Researcher: The target is an AHH domain-containing protein from Bacteroides.

Target sequence: MDVFGLRGKESFPSWMKRRKGFERHHIIPYHLKDHPIIVESGININGATNMIFLPRYESNHPTKMTHRHFRIGNEHHSAYDKEIEIELYKLSMQARLEKWSPEMMRQKILQLQHKKRRQLNNRNSYKK

Starting minibinder: MKEEEAVEAARKRGIDPEIFREIYRSMVRYIEGDSLSEKDLERLAYLFRKYMREVLLAIEEVMK

Folding the sequences together gives this model.
């Protein structure tokens, strides 16, 4: 049992039960829930558009990226988390330059979530 | 937007003008679709993390 399963740290929505061979994954990492564009948009970090099951091993799913590629908790941040963080800074700046409403911010975050979901569903997306 | 007005607004908030220009120009290029190298993105993320509030406020002031 992972100690991080305690409420108050990283938490998952109650509707998303554990599944054998899979890990629950936040598309936008949970630790970014207080980023200005997330707060201003009102997006729920535990909302369905931000949640996905990733297989623990390649044998658990034919095409999805495995969860271990996105492991958090060492002093070196994964490229995935850094990519998401910079995208959120980009959206925050665009929102000011283009004077987005919260609804526009939400639409842009949904677009980012959809893009990352497609990448996570295709193991070859990160073979550069 | 007038970049130099934003630079001055950022300076008043404690950001070195050359640092602000770097953040602004790099991010605008990224917004417009230019690739940035992995090292450039990492530096931009570092600078934005450090100065995000001040950068965003400076831009808001000019964009009123």
């Amino acid at each position: 049992m992972d100690v991080f399963g305690l409420r108050g740290k990283e938490s998952f929505p109650s509707w998303m039960k554990r599944r054998k061979g899979f890990e629950r994954h936040h598309i936008i990492p949970y630790h970014l829930k207080d980023h200005p564009i997330i707060v201003e948009s009102g997006i729920n970090i535990n909302g369905a558009t931000n949640m996905i099951f990733l297989p623990r091993y390649e044998s658990n799913h034919p095409t999805k990226m495995t969860h271990r590629h996105f492991r958090i908790g060492n002093e070196h941040h994964s490229a995935y988390d850094k990519e998401i963080e910079i995208e959120l800074y980009k959206l925050s700046m665009q929102a000011r330059l283009e004077k987005w409403s919260p609804e526009m911010m939400r639409q842009k975050i949904l677009q980012l979530q959809h893009k990352k979901r497609r990448q996570l569903n295709n193991r070859n997306s990160y073979k550069k | 937007m007038k970049e130099e007005e934003a630079v001055e607004a950022a300076r008043k908030r404690g950001i070195d003008p050359e640092i602000f220009r770097e953040i602004y120009r790099s991010m605008v290029r990224y917004i417009e679709g230019d690739s940035l190298s992995e090292k450039d993105l990492e530096r931009l993320a570092y600078l934005f993390r450090k100065y995000m509030r001040e950068v965003l406020l400076a831009i808001e002031e000019v964009m009123k």

Modeller: All structures and binding outcomes here are computed predictions, not measurements.

Researcher: What does F48->E do to the binder?

Modeller: It is strongly disfavored by the calculation. F48, on binder helix 3, rests against target Y89 and M93, and with glutamate the binder cannot be placed reliably. Burying a charge on that hydrophobic patch is probably costly.

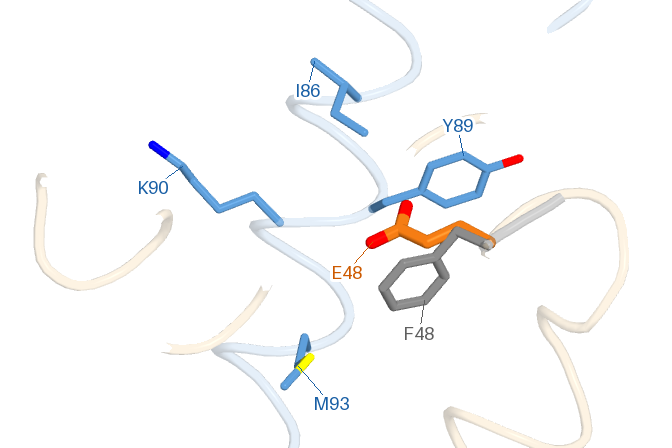
F48->E laid onto the earlier pose near target I86, Y89, K90 and M93, with the old side chain gray, the new orange and target residues blue. Each close-up shows one of several predicted models, with close polar atoms joined by dashes; a bond that most other predictions lack is treated as absent in the text.

Researcher: And L56->F + E60->D, on the same helix?

Modeller: The modelled interface improves, making this mutant the running best. F56 keeps leucine's contacts with target S92 and R96 and adds P36, while D60 preserves the salt bridge to R96. Binder F48 loses target M93, and binder I59 loses L97. The ring's reach may outweigh those losses, though neither change is tested alone.

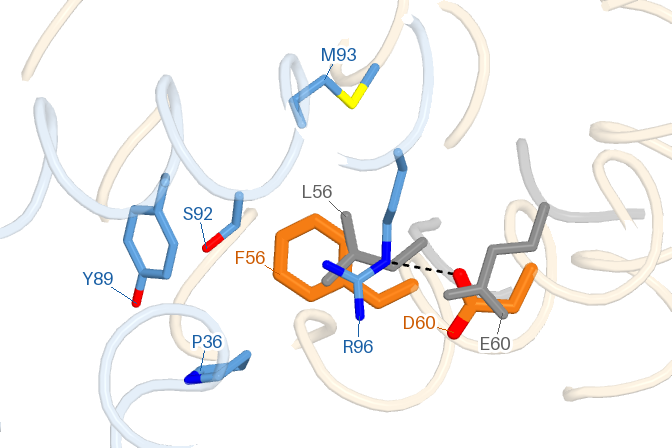
L56->F + E60->D beside target P36, S92 and R96.

Researcher: What about E42->Q + F48->D?

Modeller: The predicted effect is strongly negative, with no dependable pose. The binder gives up both the charge that pairs with target K82 and the ring that meets Y89. Either loss could contribute.

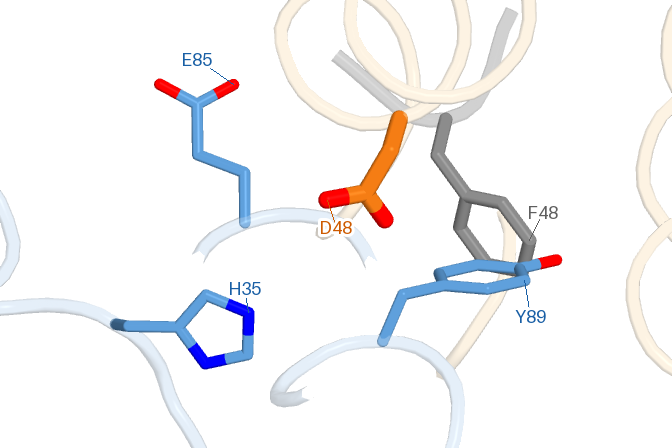
F48->D near target H35, E85 and Y89.

Researcher: How does Y30->Q, on helix 2, fare?

Modeller: The modelled interface deteriorates. Tyrosine lies against target I86 and K90 and hydrogen-bonds to E87, whereas glutamine only grazes I86 and K90. Binder Y24 and M63 also lose packing against target M93 and K99, respectively. Glutamine seems too small to replace the ring and its hydroxyl.

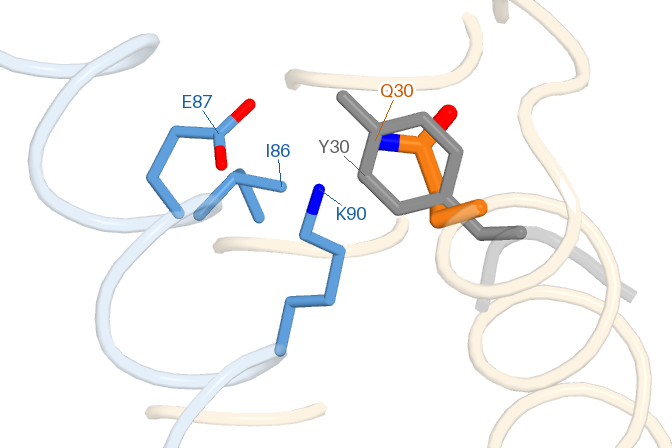
Y30->Q with target I86, E87 and K90.

Researcher: What happens with M52->H + L57->G + I59->V, all on helix 3?

Modeller: The calculation favors this mutant, which becomes the running best. H52 keeps target P36 and Y89 but drops H35, V59 meets M93 and R96 as isoleucine does, and position 57 has no lasting contact either way. Target M93 regains binder F48 and loses binder Y24. These contacts do not clearly explain the gain.

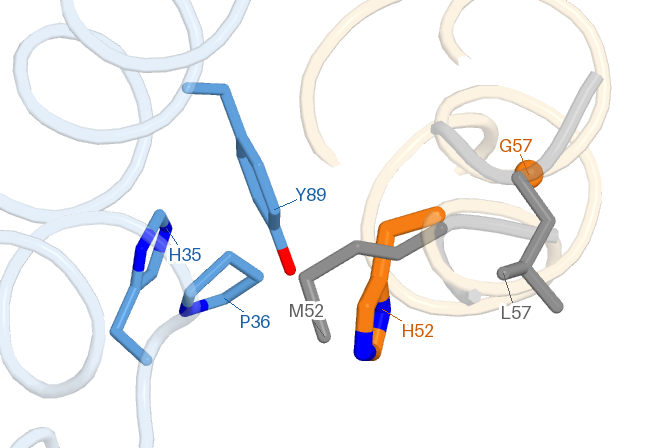
M52->H + L57->G, with target H35, P36 and Y89.

Researcher: And F48->E + F56->E?

Modeller: This pair is heavily disfavored, and no reliable binding arrangement emerges. In the running best, the rings together cover target P36, Y89, S92, M93 and R96. Carboxylates probably substitute poorly for so much nonpolar surface.

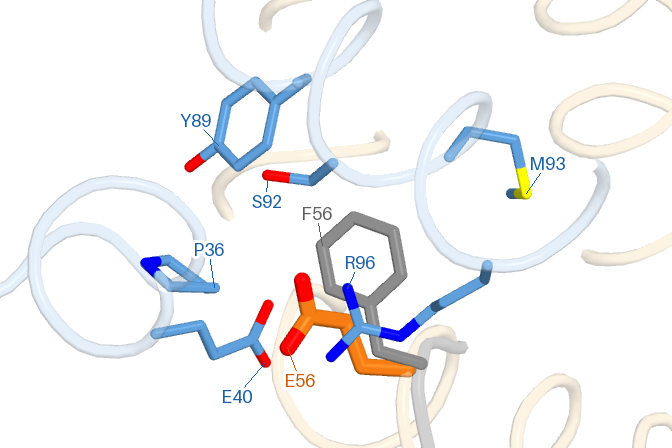
F56->E laid onto the earlier pose, near target P36, Y89, M93 and R96.

Researcher: What does A45->L do on helix 3?

Modeller: Its predicted effect is positive, so it joins the running best. Alanine only brushes target I86 and Y89; leucine settles against both and reaches K82 and E85, apparently filling spare room. Binder R49 also gains packing against target E85, and binder H52 gains a hydrogen bond to Y89.

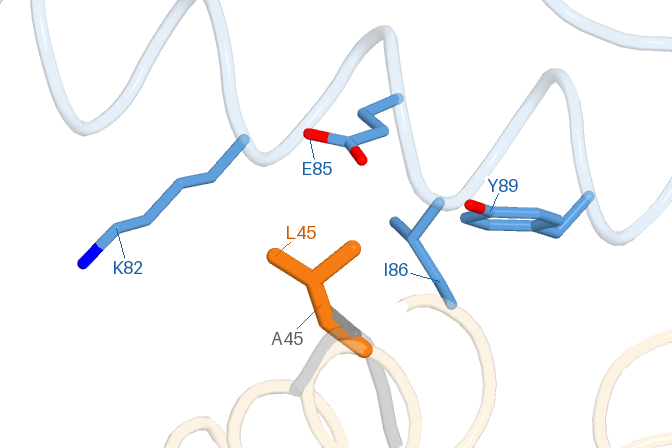
A45->L among target K82, E85, I86 and Y89.

Researcher: How about L45->I + F48->L + R49->L?

Modeller: The modelled interface deteriorates sharply. I45 retains only target I86, L48 loses M93, and L49 gives up the salt bridge to E85. The binder's hydrogen bonds from H52 to target Y89 and from M63 to K99 disappear, as does F56's contact with P36. The damage cannot be assigned to one change.

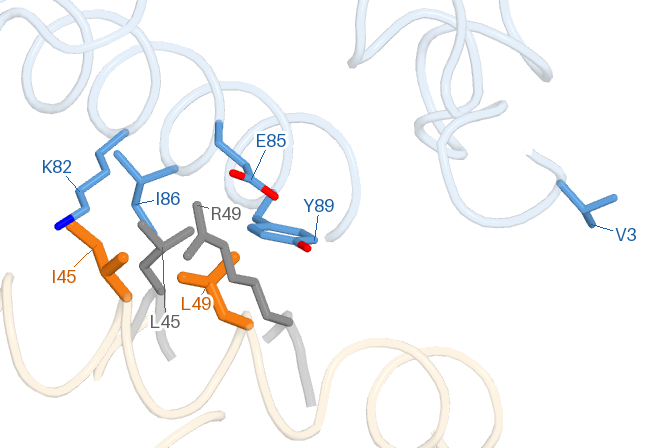
L45->I + R49->L near target K82, E85, I86 and Y89.

Researcher: What comes of Y30->I + F56->K?

Modeller: A large negative effect is predicted. I30 loses the hydrogen bond to target E87 and barely reaches I86 and K90. K56 retains only target R96, whose like charge probably repels it. Binder I31 and F48 also lose target M93, and binder L45 loses Y89.

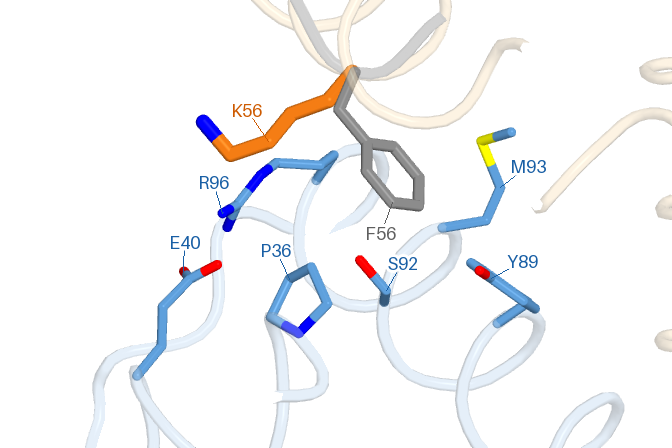
F56->K near target P36, Y89, M93 and R96.

Researcher: And Y30->I + F56->E?

Modeller: The calculation disfavors it, though less severely. I30 contacts target K90 but not E87. E56 loses target Y89 and M93 and approaches the like-charged E40, but hydrogen-bonds to S92 and forms a salt bridge with R96. Binder H52's hydrogen bond and V59's contact with R96 vanish. Since this mutant and the previous one share I30, glutamate outperforms lysine at 56, plausibly by complementing R96.

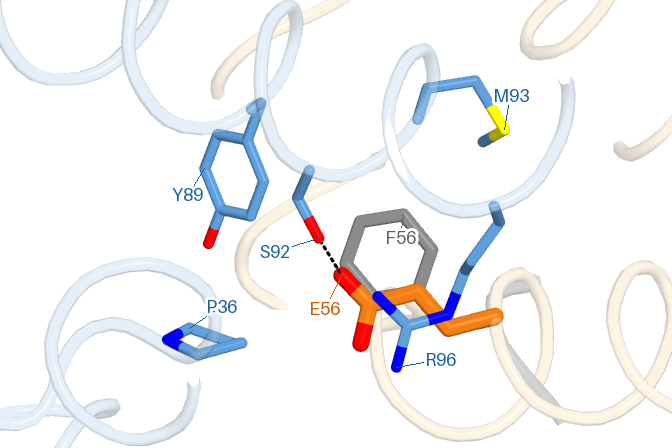
F56->E beside target P36, S92 and R96.

Researcher: What about F48->D + R49->A + M63->Q?

Modeller: The predicted effect is severely negative, leaving the binder's placement uncertain. The changes remove the ring against target Y89 and M93, the salt bridge to E85, and the methionine against L97 and K99. This fits a dislike of acids at binder position 48 without isolating it.

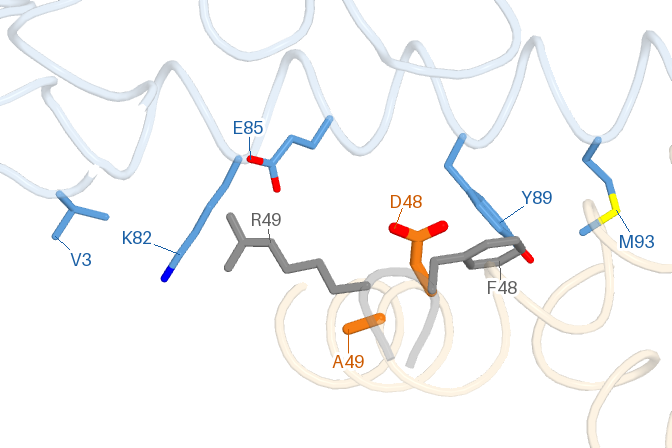
F48->D + R49->A near target E85, Y89 and M93.

Researcher: What does L45->I do alone?

Modeller: The predicted effect is about neutral, and the running best keeps leucine. Isoleucine holds target K82 and I86 but loses E85 and Y89, and binder H52's hydrogen bond goes too. Those contacts appear dispensable here.

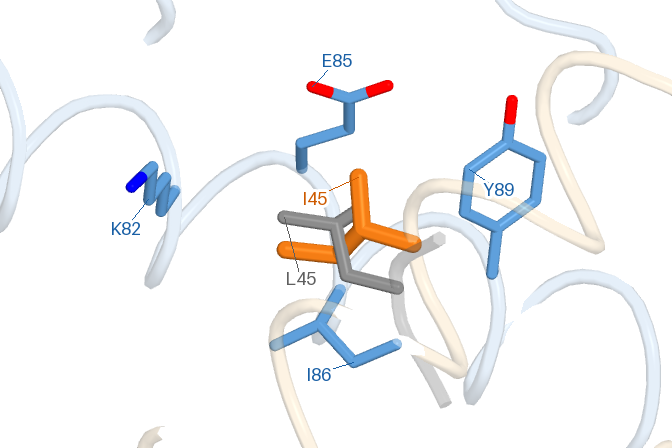
L45->I among target K82, E85, I86 and Y89.

Researcher: And Y30->R + L45->F?

Modeller: The calculation strongly disfavors them and yields no trustworthy pose. Arginine could pair with target E87 but might be repelled by K90, while phenylalanine may crowd leucine's space beside I86 and Y89. Neither explanation is tested separately.

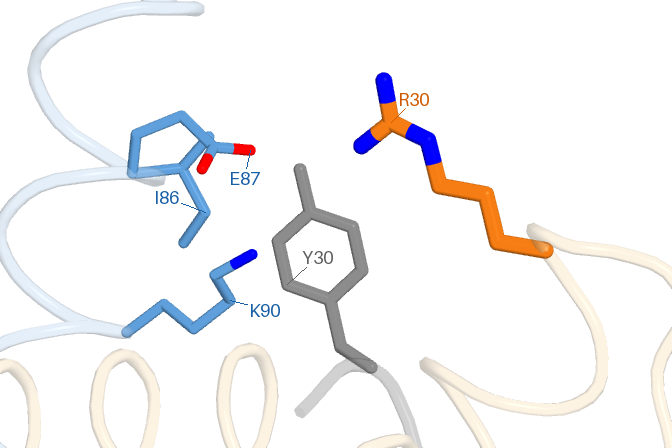
Y30->R laid onto the earlier pose, near target I86, E87 and K90.

Researcher: How does F48->L + R49->F compare?

Modeller: Here the modelled interface deteriorates. L48 keeps target Y89 but loses M93, and F49 trades the E85 salt bridge for contact with target V3. Binder Y24 regains M93, while H52 loses its hydrogen bond. Hydrophobicity alone seems insufficient for this pair of positions.

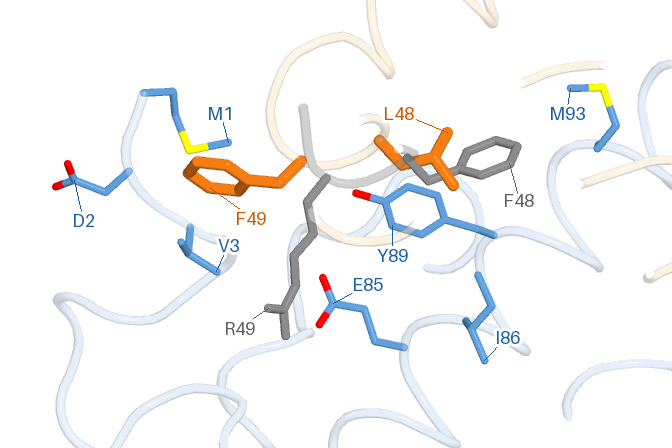
F48->L + R49->F near target V3, E85, Y89 and M93.

Researcher: What about F56->Y?

Modeller: The calculation has no real preference, so F56 stays. Tyrosine covers the same target residues and adds a hydrogen bond to the Y89 backbone, while binder H52 loses its own bond to Y89. The shared ring probably does most of the work.

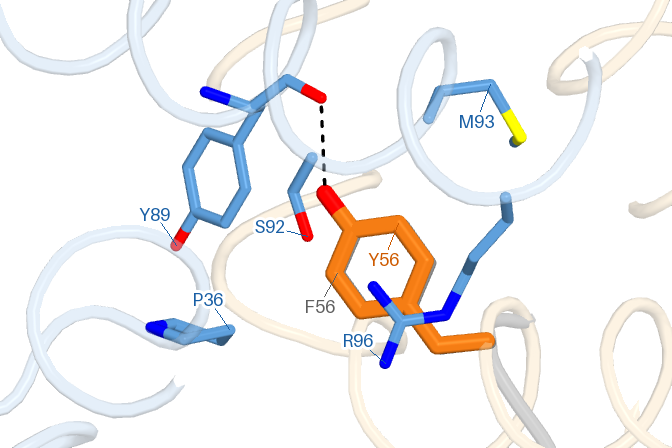
F56->Y with target P36, Y89, S92, M93 and R96.

Researcher: And I31->L + L44->F + D60->N?

Modeller: The modelled interface deteriorates greatly. L31, on helix 2, keeps target K90 and Q94 but loses M93. On helix 3, F44 still meets target I86, and N60 replaces the R96 salt bridge with a hydrogen bond. Binder L41 gains I86, but Y30's packing against E87, F48's against M93 and H52's hydrogen bond are lost. Uncovering M93 and removing the charge pair may both matter.

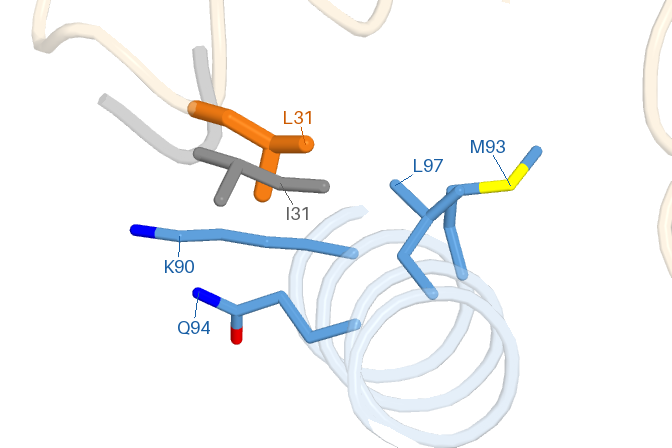
I31->L near target K90, M93, Q94 and L97.

Researcher: Which design is best overall?

Modeller: The one carrying A45->L + M52->H + L56->F + L57->G + I59->V + E60->D. It is strongly favored over the start, and its interface is predicted with confidence.

Final sequence: MKEEEAVEAARKRGIDPEIFREIYRSMVRYIEGDSLSEKDLERLLYLFRKYHREVFGAVDEVMK

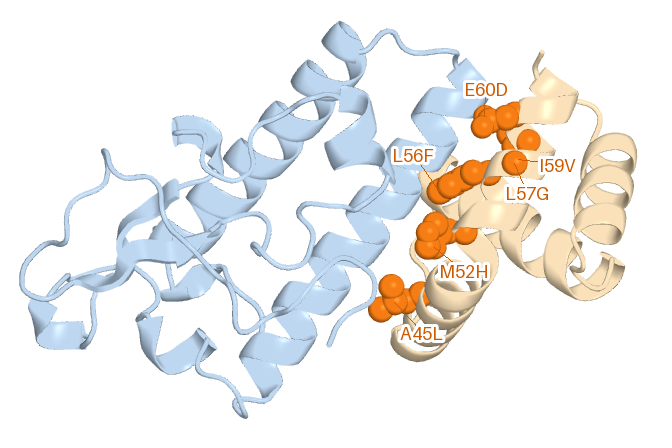
The final complex, with the target pale blue, the binder pale orange and side chains that differ from the start as orange spheres.

Researcher: What does this target want from a binder?

Modeller: The predictions favor hydrophobic cover along the target helix bearing I86, Y89 and M93. On the binder, that means phenylalanine at 48, leucine or isoleucine at 45, and phenylalanine or tyrosine at 56, with further packing from M27, I31, L44, H52, V59 and M63. They also favor binder Y30 against target E87 and K90. Binder E42, R49 and D60 complement target K82, E85 and R96, although no mutant isolates those salt bridges.

The predictions argue most consistently against an acid at binder position 48. They also disfavor glutamine at 30 and lysine at 56, where a positive charge faces target R96.